Student: The target is a YwqK family antitoxin from Bacteroidales: MKRLTLLLLLVPFLSGAQNNVTEKNGLYLDSNGKPFTGTYQEYFENGQVKSQMEIVQGLLNGQVKVYFPSGELNEIRSYIKGEKSGRWETWNAQGVKVAEANFLNGKKNGKWYVWDEKGTLRYDMTYRMGEKSGTWIIYNDKGLETSRKEY

The starting design is a 67-residue minibinder: MELSDFEILELQEALTEELLRRQKELGLDSVSTRPFREGFANPEDYTVFKVFAMDNGVTIPISDEDE

Computed backbone of the complex, before any changes:
């Protein structure tokens, strides 16, 4: 009981993170209906942070961090003025990186990787402005190339 | 003859794109890959499916790994 009470005091959102922000048609609004700027958080039912979003003038701008219910980092996503941008990364619950994606102006652009749960690279892919590009390579579970295709 | 590695990957891509397109046509607030997780025998195949879900114009759920 005492530890749960202390934990709840440390966790009651430290209140600032859920300040009456609503989302309407992809736009985050404050309690006055104006575009919100700041950090917005969502929570699991157990009170742990589920996601943390950086918002500028109502639009995602900066990083979105997503967590597993146990607290480990699941994803980092990047946005510029509401558009997917930059590096997007995904880990499993054991902290192994399993995916990397890259965007430019909302379109797939750059290297795209998939690792298996043990961290072995399985897919090496490239996009240029939404289109498959370059050499795509598929690997087996021992990290050996099994196929490639040029786009 | 069995499908090549790239034929399988292209089928996964096409299926992912069609499923997401249909969810978007239904007007869903977010598009989720979670309903399909149990259909994959290997975690990396589900990861590839999620990679293809990260395309232009499709909203990917913030936490599609929720319980």

Where do they meet?

Tutor: Mostly on the target's strands. Binder helix 1 lies against target Y123, W136 and I138, while helix 3 covers target V98, W112 and V114. Target R122, K132 and K149 supply salt bridges. Every structure and effect on binding here is computed, not measured.

Student: With that design as the current lead, what about V to E at position 48, F to L at 52 and I to Q at 60?

Tutor: This mutant is predicted to impair binding severely, and cannot be placed reliably. Binder V48 rests on target V114 and Y123, whereas binder F52 and I60 only graze the surface. Burying a charge at 48 is a plausible cause.

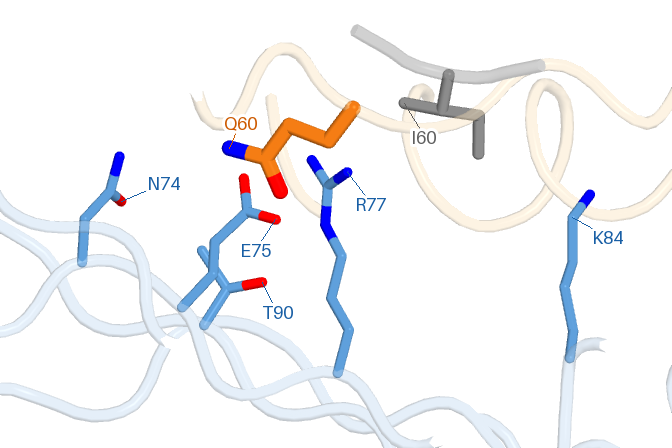
I to Q at position 60, overlaid on the earlier pose near target R77, with the old side chain gray, the new orange and target residues blue. Each close-up shows one of several predicted models, with close polar atoms joined by dashes; the text counts only contacts that most of the models share.

Student: And M to Q at position 54, N to Q at 56 and E to Q at 65?

Tutor: It is expected to be a much weaker binder, with no dependable pose. In the current lead, M54 and N56 only brush the target around K84, and binder E65 has no steady partner, so the contacts explain little.

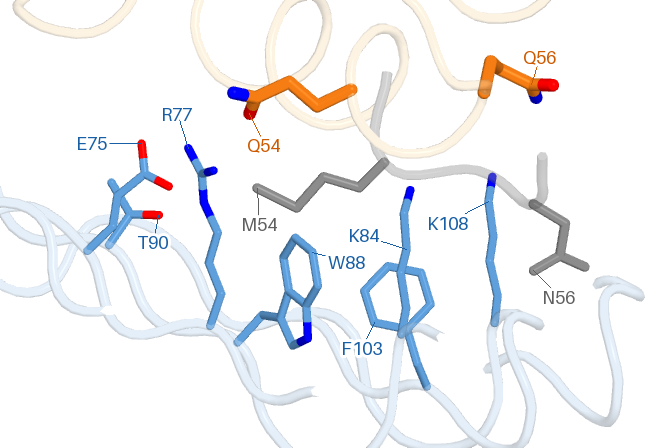
M to Q at position 54 and N to Q at 56, near target K84 and W88.

Student: What about D to M at position 5, with V to F at both 48 and 51?

Tutor: That is computed to be highly unfavorable, leaving the placement uncertain. Methionine cannot reproduce binder D5's hydrogen bonds to target T146 and S147, and two rings may crowd target V114 where the valines fit.

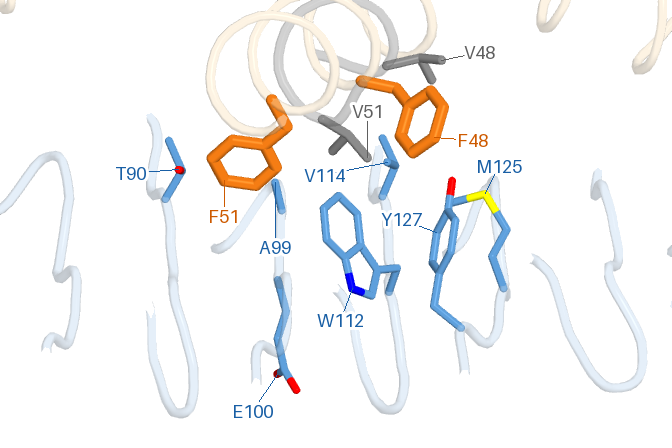
V to F at positions 48 and 51, near target W112 and V114.

Student: How about T to R at position 47, K to R at 50 and D to L at 66?

Tutor: These are expected to enhance affinity greatly, and the mutant becomes the current lead. The pose shifts, and position 47 leaves target V98 and V114 for E117, an acidic neighbor that may suit arginine. In helix 4, position 66 trades a salt bridge with target K50 for nonpolar contact with target F68. Binder R50 makes no lasting contact, but binder D55 now reaches target A101 and W112. No single substitution can take the credit.

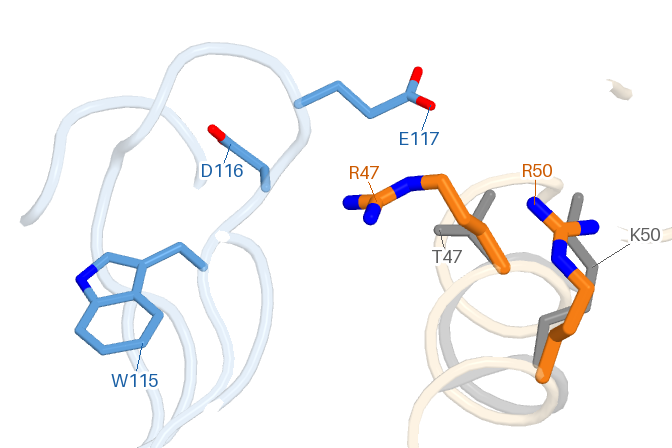
T to R at position 47 and K to R at 50, with the old binder overlaid on the new pose and target W115, D116 and E117 shown.

Student: From there, N to S at position 56 and L to F at 66?

Tutor: The pair is predicted to destabilize the complex markedly. Binder N56 hydrogen-bonds with target K84 and K108 and lies against W112, while the shorter serine scarcely reaches K84. Binder F66 keeps target F68 and adds P69, so position 56 seems the likelier cause.

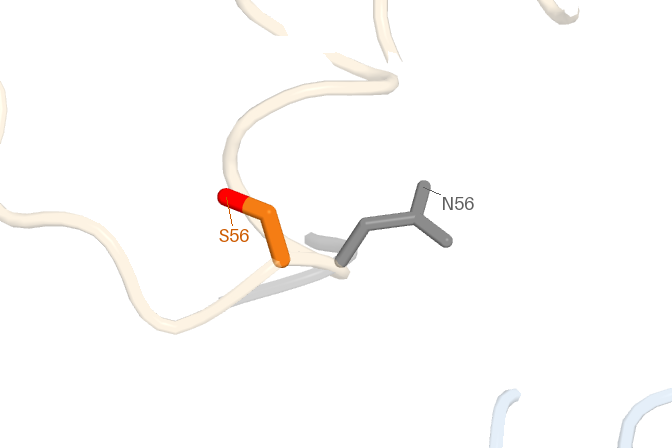
N to S at position 56, with the old binder overlaid on the new pose.

Student: What does F to Y at position 6 do alone?

Tutor: It is expected to reduce affinity sharply, and no convincing pose emerges. Binder F6 nestles among target W136, I138, S147, R148 and K149, where an added hydroxyl may lack room or a partner.

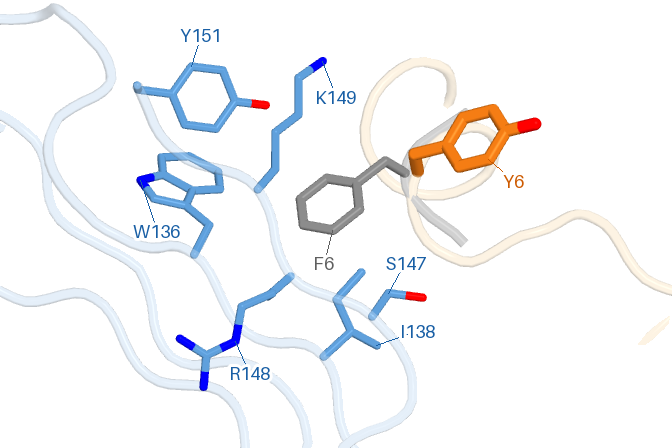
F to Y at position 6, overlaid on the earlier pose among target W136, I138 and K149.

Student: And E to Q at position 65 by itself?

Tutor: This is predicted to improve binding and joins the current lead. Glutamine keeps the hydrogen bond to target N74 while removing a negative charge beside target E75, probably easing repulsion. Its earlier appearance, alongside other substitutions, was a poor guide.

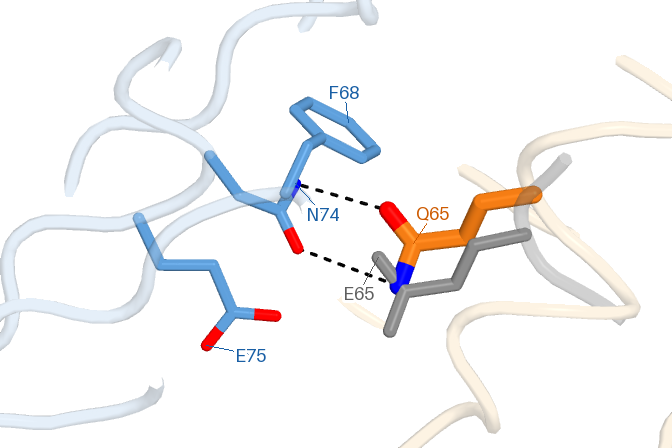
E to Q at position 65, beside target N74 and E75.

Student: What about E to Y at position 10?

Tutor: A far weaker binder is expected, with no trustworthy placement. Binder E10 only skims target K149 here, so direct contact explains little. Its charge may help near that lysine, or the ring may fit poorly.

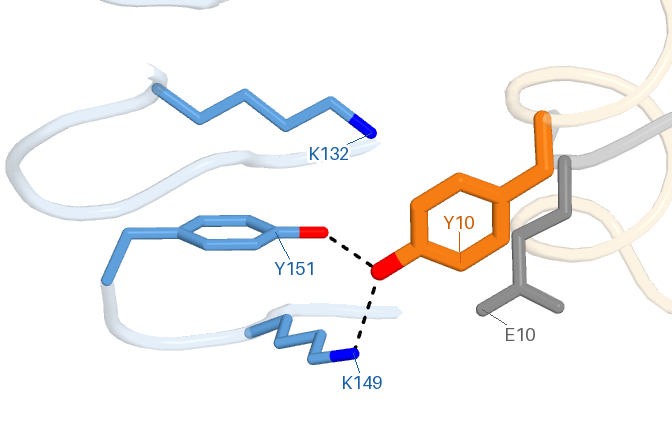
E to Y at position 10, near target K132, K149 and Y151.

Student: How do F to M at position 6, I to Y at 62 and Q to I at 65 fare?

Tutor: Together they are computed to be very unfavorable. Binder M6 retains target I138 and K149 but loses W136, S147 and R148. Position 62 moves from target F68 and P69 toward F44, K50, V66 and Y67, while 65 exchanges its hydrogen bond to target N74 for contact with F68. Any of these could contribute.

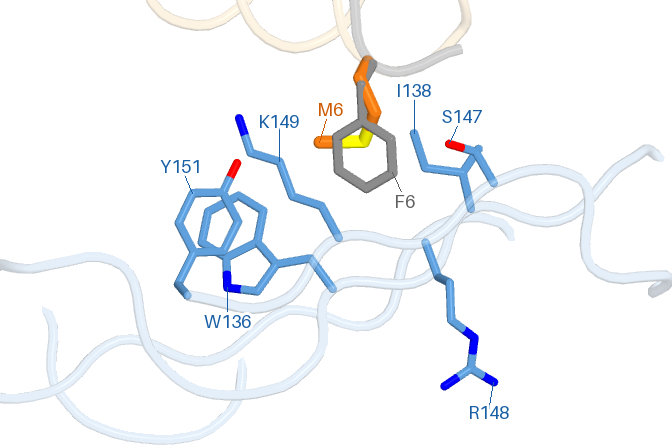
F to M at position 6, among target W136, I138 and K149.

Student: And D to E at position 5, E to D at 13 and V to A at 48?

Tutor: They are predicted to impair binding heavily, and the pose is unresolved. The charges are preserved, but reach may matter for binder D5's hydrogen bonds and E13's salt bridge to target K132. Alanine also offers less surface to target V114 and Y123.

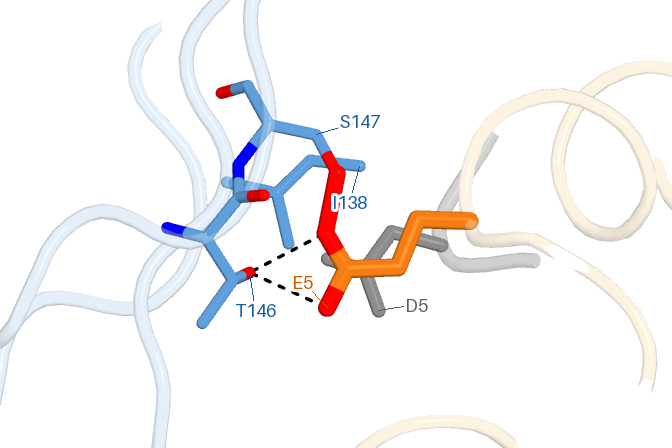
D to E at position 5, near target I138, T146 and S147.

Student: What about E to L at position 44, F to R at 52 and D to N at 55?

Tutor: This combination is expected to reduce affinity greatly. Binder L44 still touches target R122 but cannot form the salt bridge. Position 52 swaps contact with target M125 for a hydrogen bond to Y127, and 55 stays on target A101 and W112. The lost charge pairing may be partly responsible.

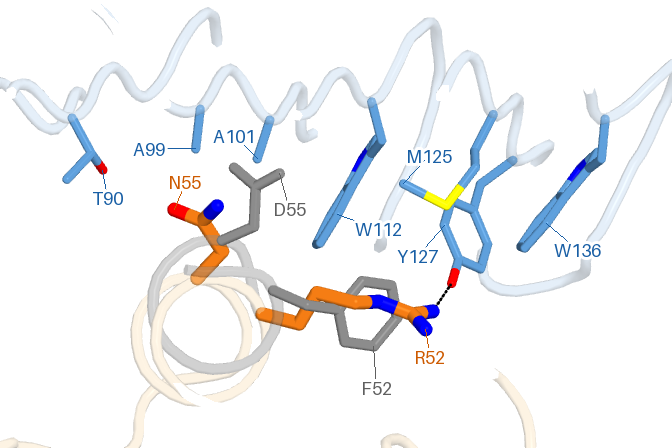
D to N at position 55 and F to R at 52, near target W112, M125 and Y127.

Student: And L to W at position 9, E to Q at 13 and V to I at 51?

Tutor: They are predicted to destabilize the complex severely, with no clear docking arrangement. Binder L9 fits against target Y123 and W136, and binder V51 against target V98, A99 and V114, so larger residues may clash. Glutamine also forfeits the salt bridge to target K132.

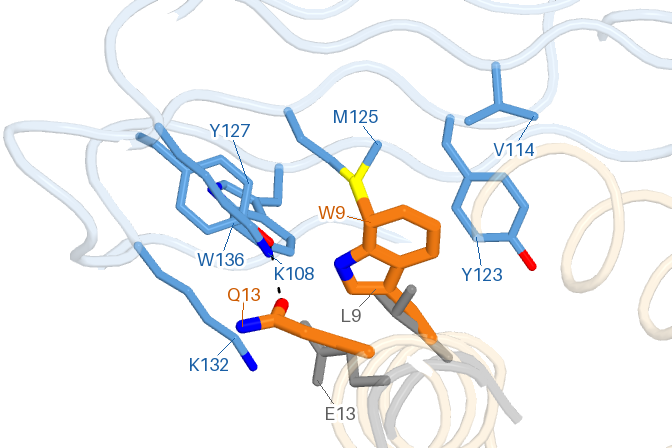
L to W at position 9 and E to Q at 13, near target Y123, K132 and W136.

Student: How about Q to F at position 12?

Tutor: It is computed to be unfavorable, although the ring settles on target Y123, which glutamine hardly meets. Rearrangement elsewhere may outweigh that: binder D45 replaces E44 as the partner of target R122, and binder N56 loses its backbone hydrogen bond with target K84.

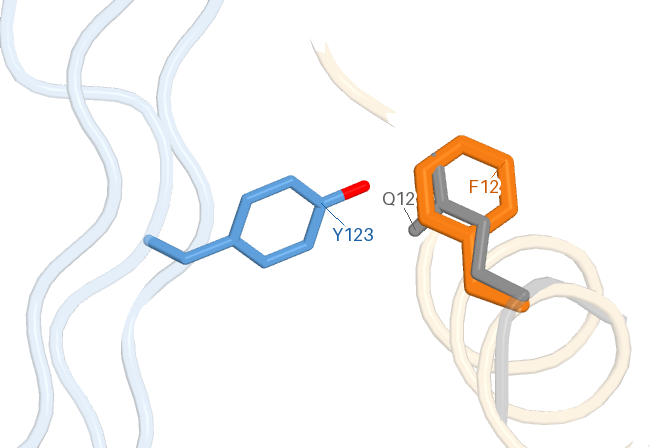
Q to F at position 12, beside target Y123.

Student: What about D to V at position 5, Q to D at 12 and D to Y at 29?

Tutor: This mutant is expected to be a much weaker binder, and its position is uncertain. Binder Q12 and loop residue D29 have little or no target contact, which points tentatively to position 5, where valine's side chain cannot hydrogen-bond to target T146 and S147.

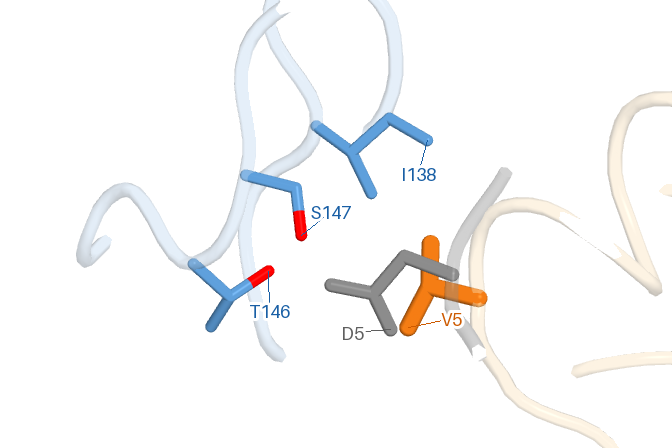
D to V at position 5, overlaid on the earlier pose near target T146 and S147.

Student: And F to L at position 52 with D to M at 55?

Tutor: The pair is predicted to stabilize the complex and enters the current lead. Binder M55 keeps target A101 and W112 and adds A99 and V114, a nonpolar patch likely to prefer methionine over a charge. Binder L52 loosens contact with target M125, while binder G57 and V58 gain backbone hydrogen bonds to target R77 and binder E10 pairs with target K149. Neither substitution is isolated.

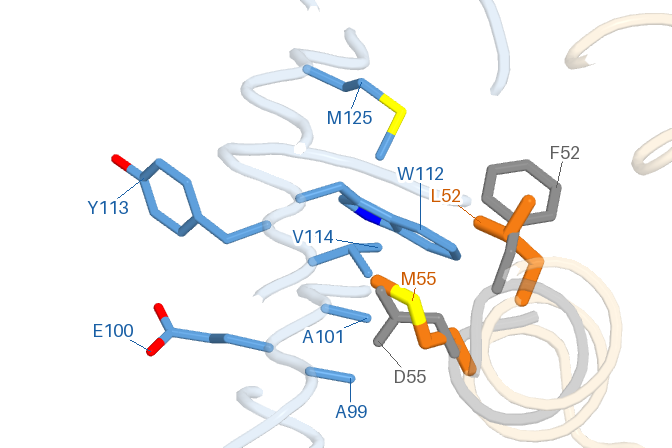
D to M at position 55 and F to L at 52, near target A99, W112 and M125.

Student: What about E to A at position 44 and R to V at 47?

Tutor: They are expected to reduce affinity, so the current lead stands. Alanine loses the salt bridge to target R122. Valine still meets target E117, but lacks arginine's contact with D116 and hydrogen bond to the W115 backbone. Both seem too short and nonpolar for this charged edge.

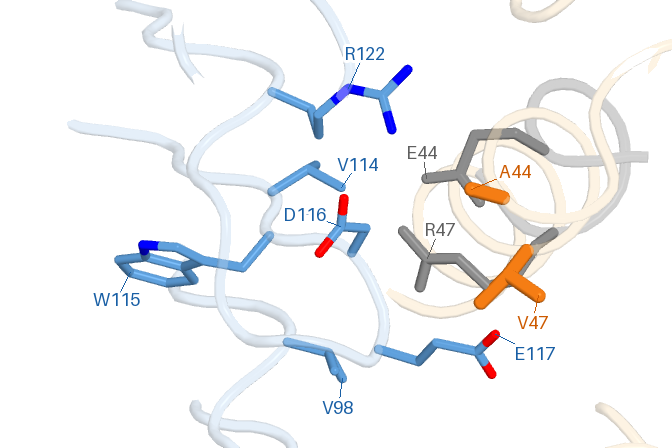
E to A at position 44 and R to V at 47, near target W115, E117 and R122.

Student: Which design ranks highest overall?

Tutor: The one carrying R47, R50, L52, M55, Q65 and L66, expected to be a far stronger binder than the start, with a confidently predicted interface: MELSDFEILELQEALTEELLRRQKELGLDSVSTRPFREGFANPEDYRVFRVLAMMNGVTIPISDQLE

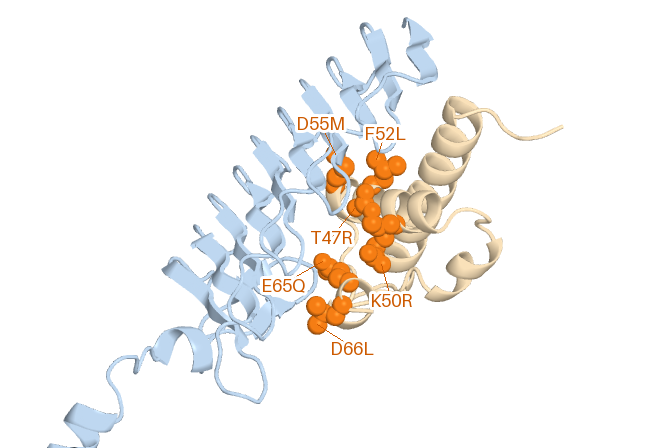
The final complex, with the target pale blue, the binder pale orange and side chains differing from the start as orange spheres.

Student: So what does this target want from a binder?

Tutor: In helix 1, the predictions favor a short acid at 5 for target T146 and S147, phenylalanine at 6 and leucine at 9 against target W136, and glutamates at 10 and 13 for target K149 and K132.

In helix 3, they favor glutamate at 44 and arginine at 47 for the charged edge, compact valines at 48 and 51, methionines at 54 and 55, and hydrogen-bonding asparagine at 56. Helix 4 suits aliphatic residues at 62 and 66 around target F68, with a neutral amide at 65.

They disfavor tyrosine at 6 or 10, phenylalanine at 12 and an acid at 65. Removing salt bridges or resizing the valines also looks costly, though that inference, like many of these preferences, rests on combined substitutions.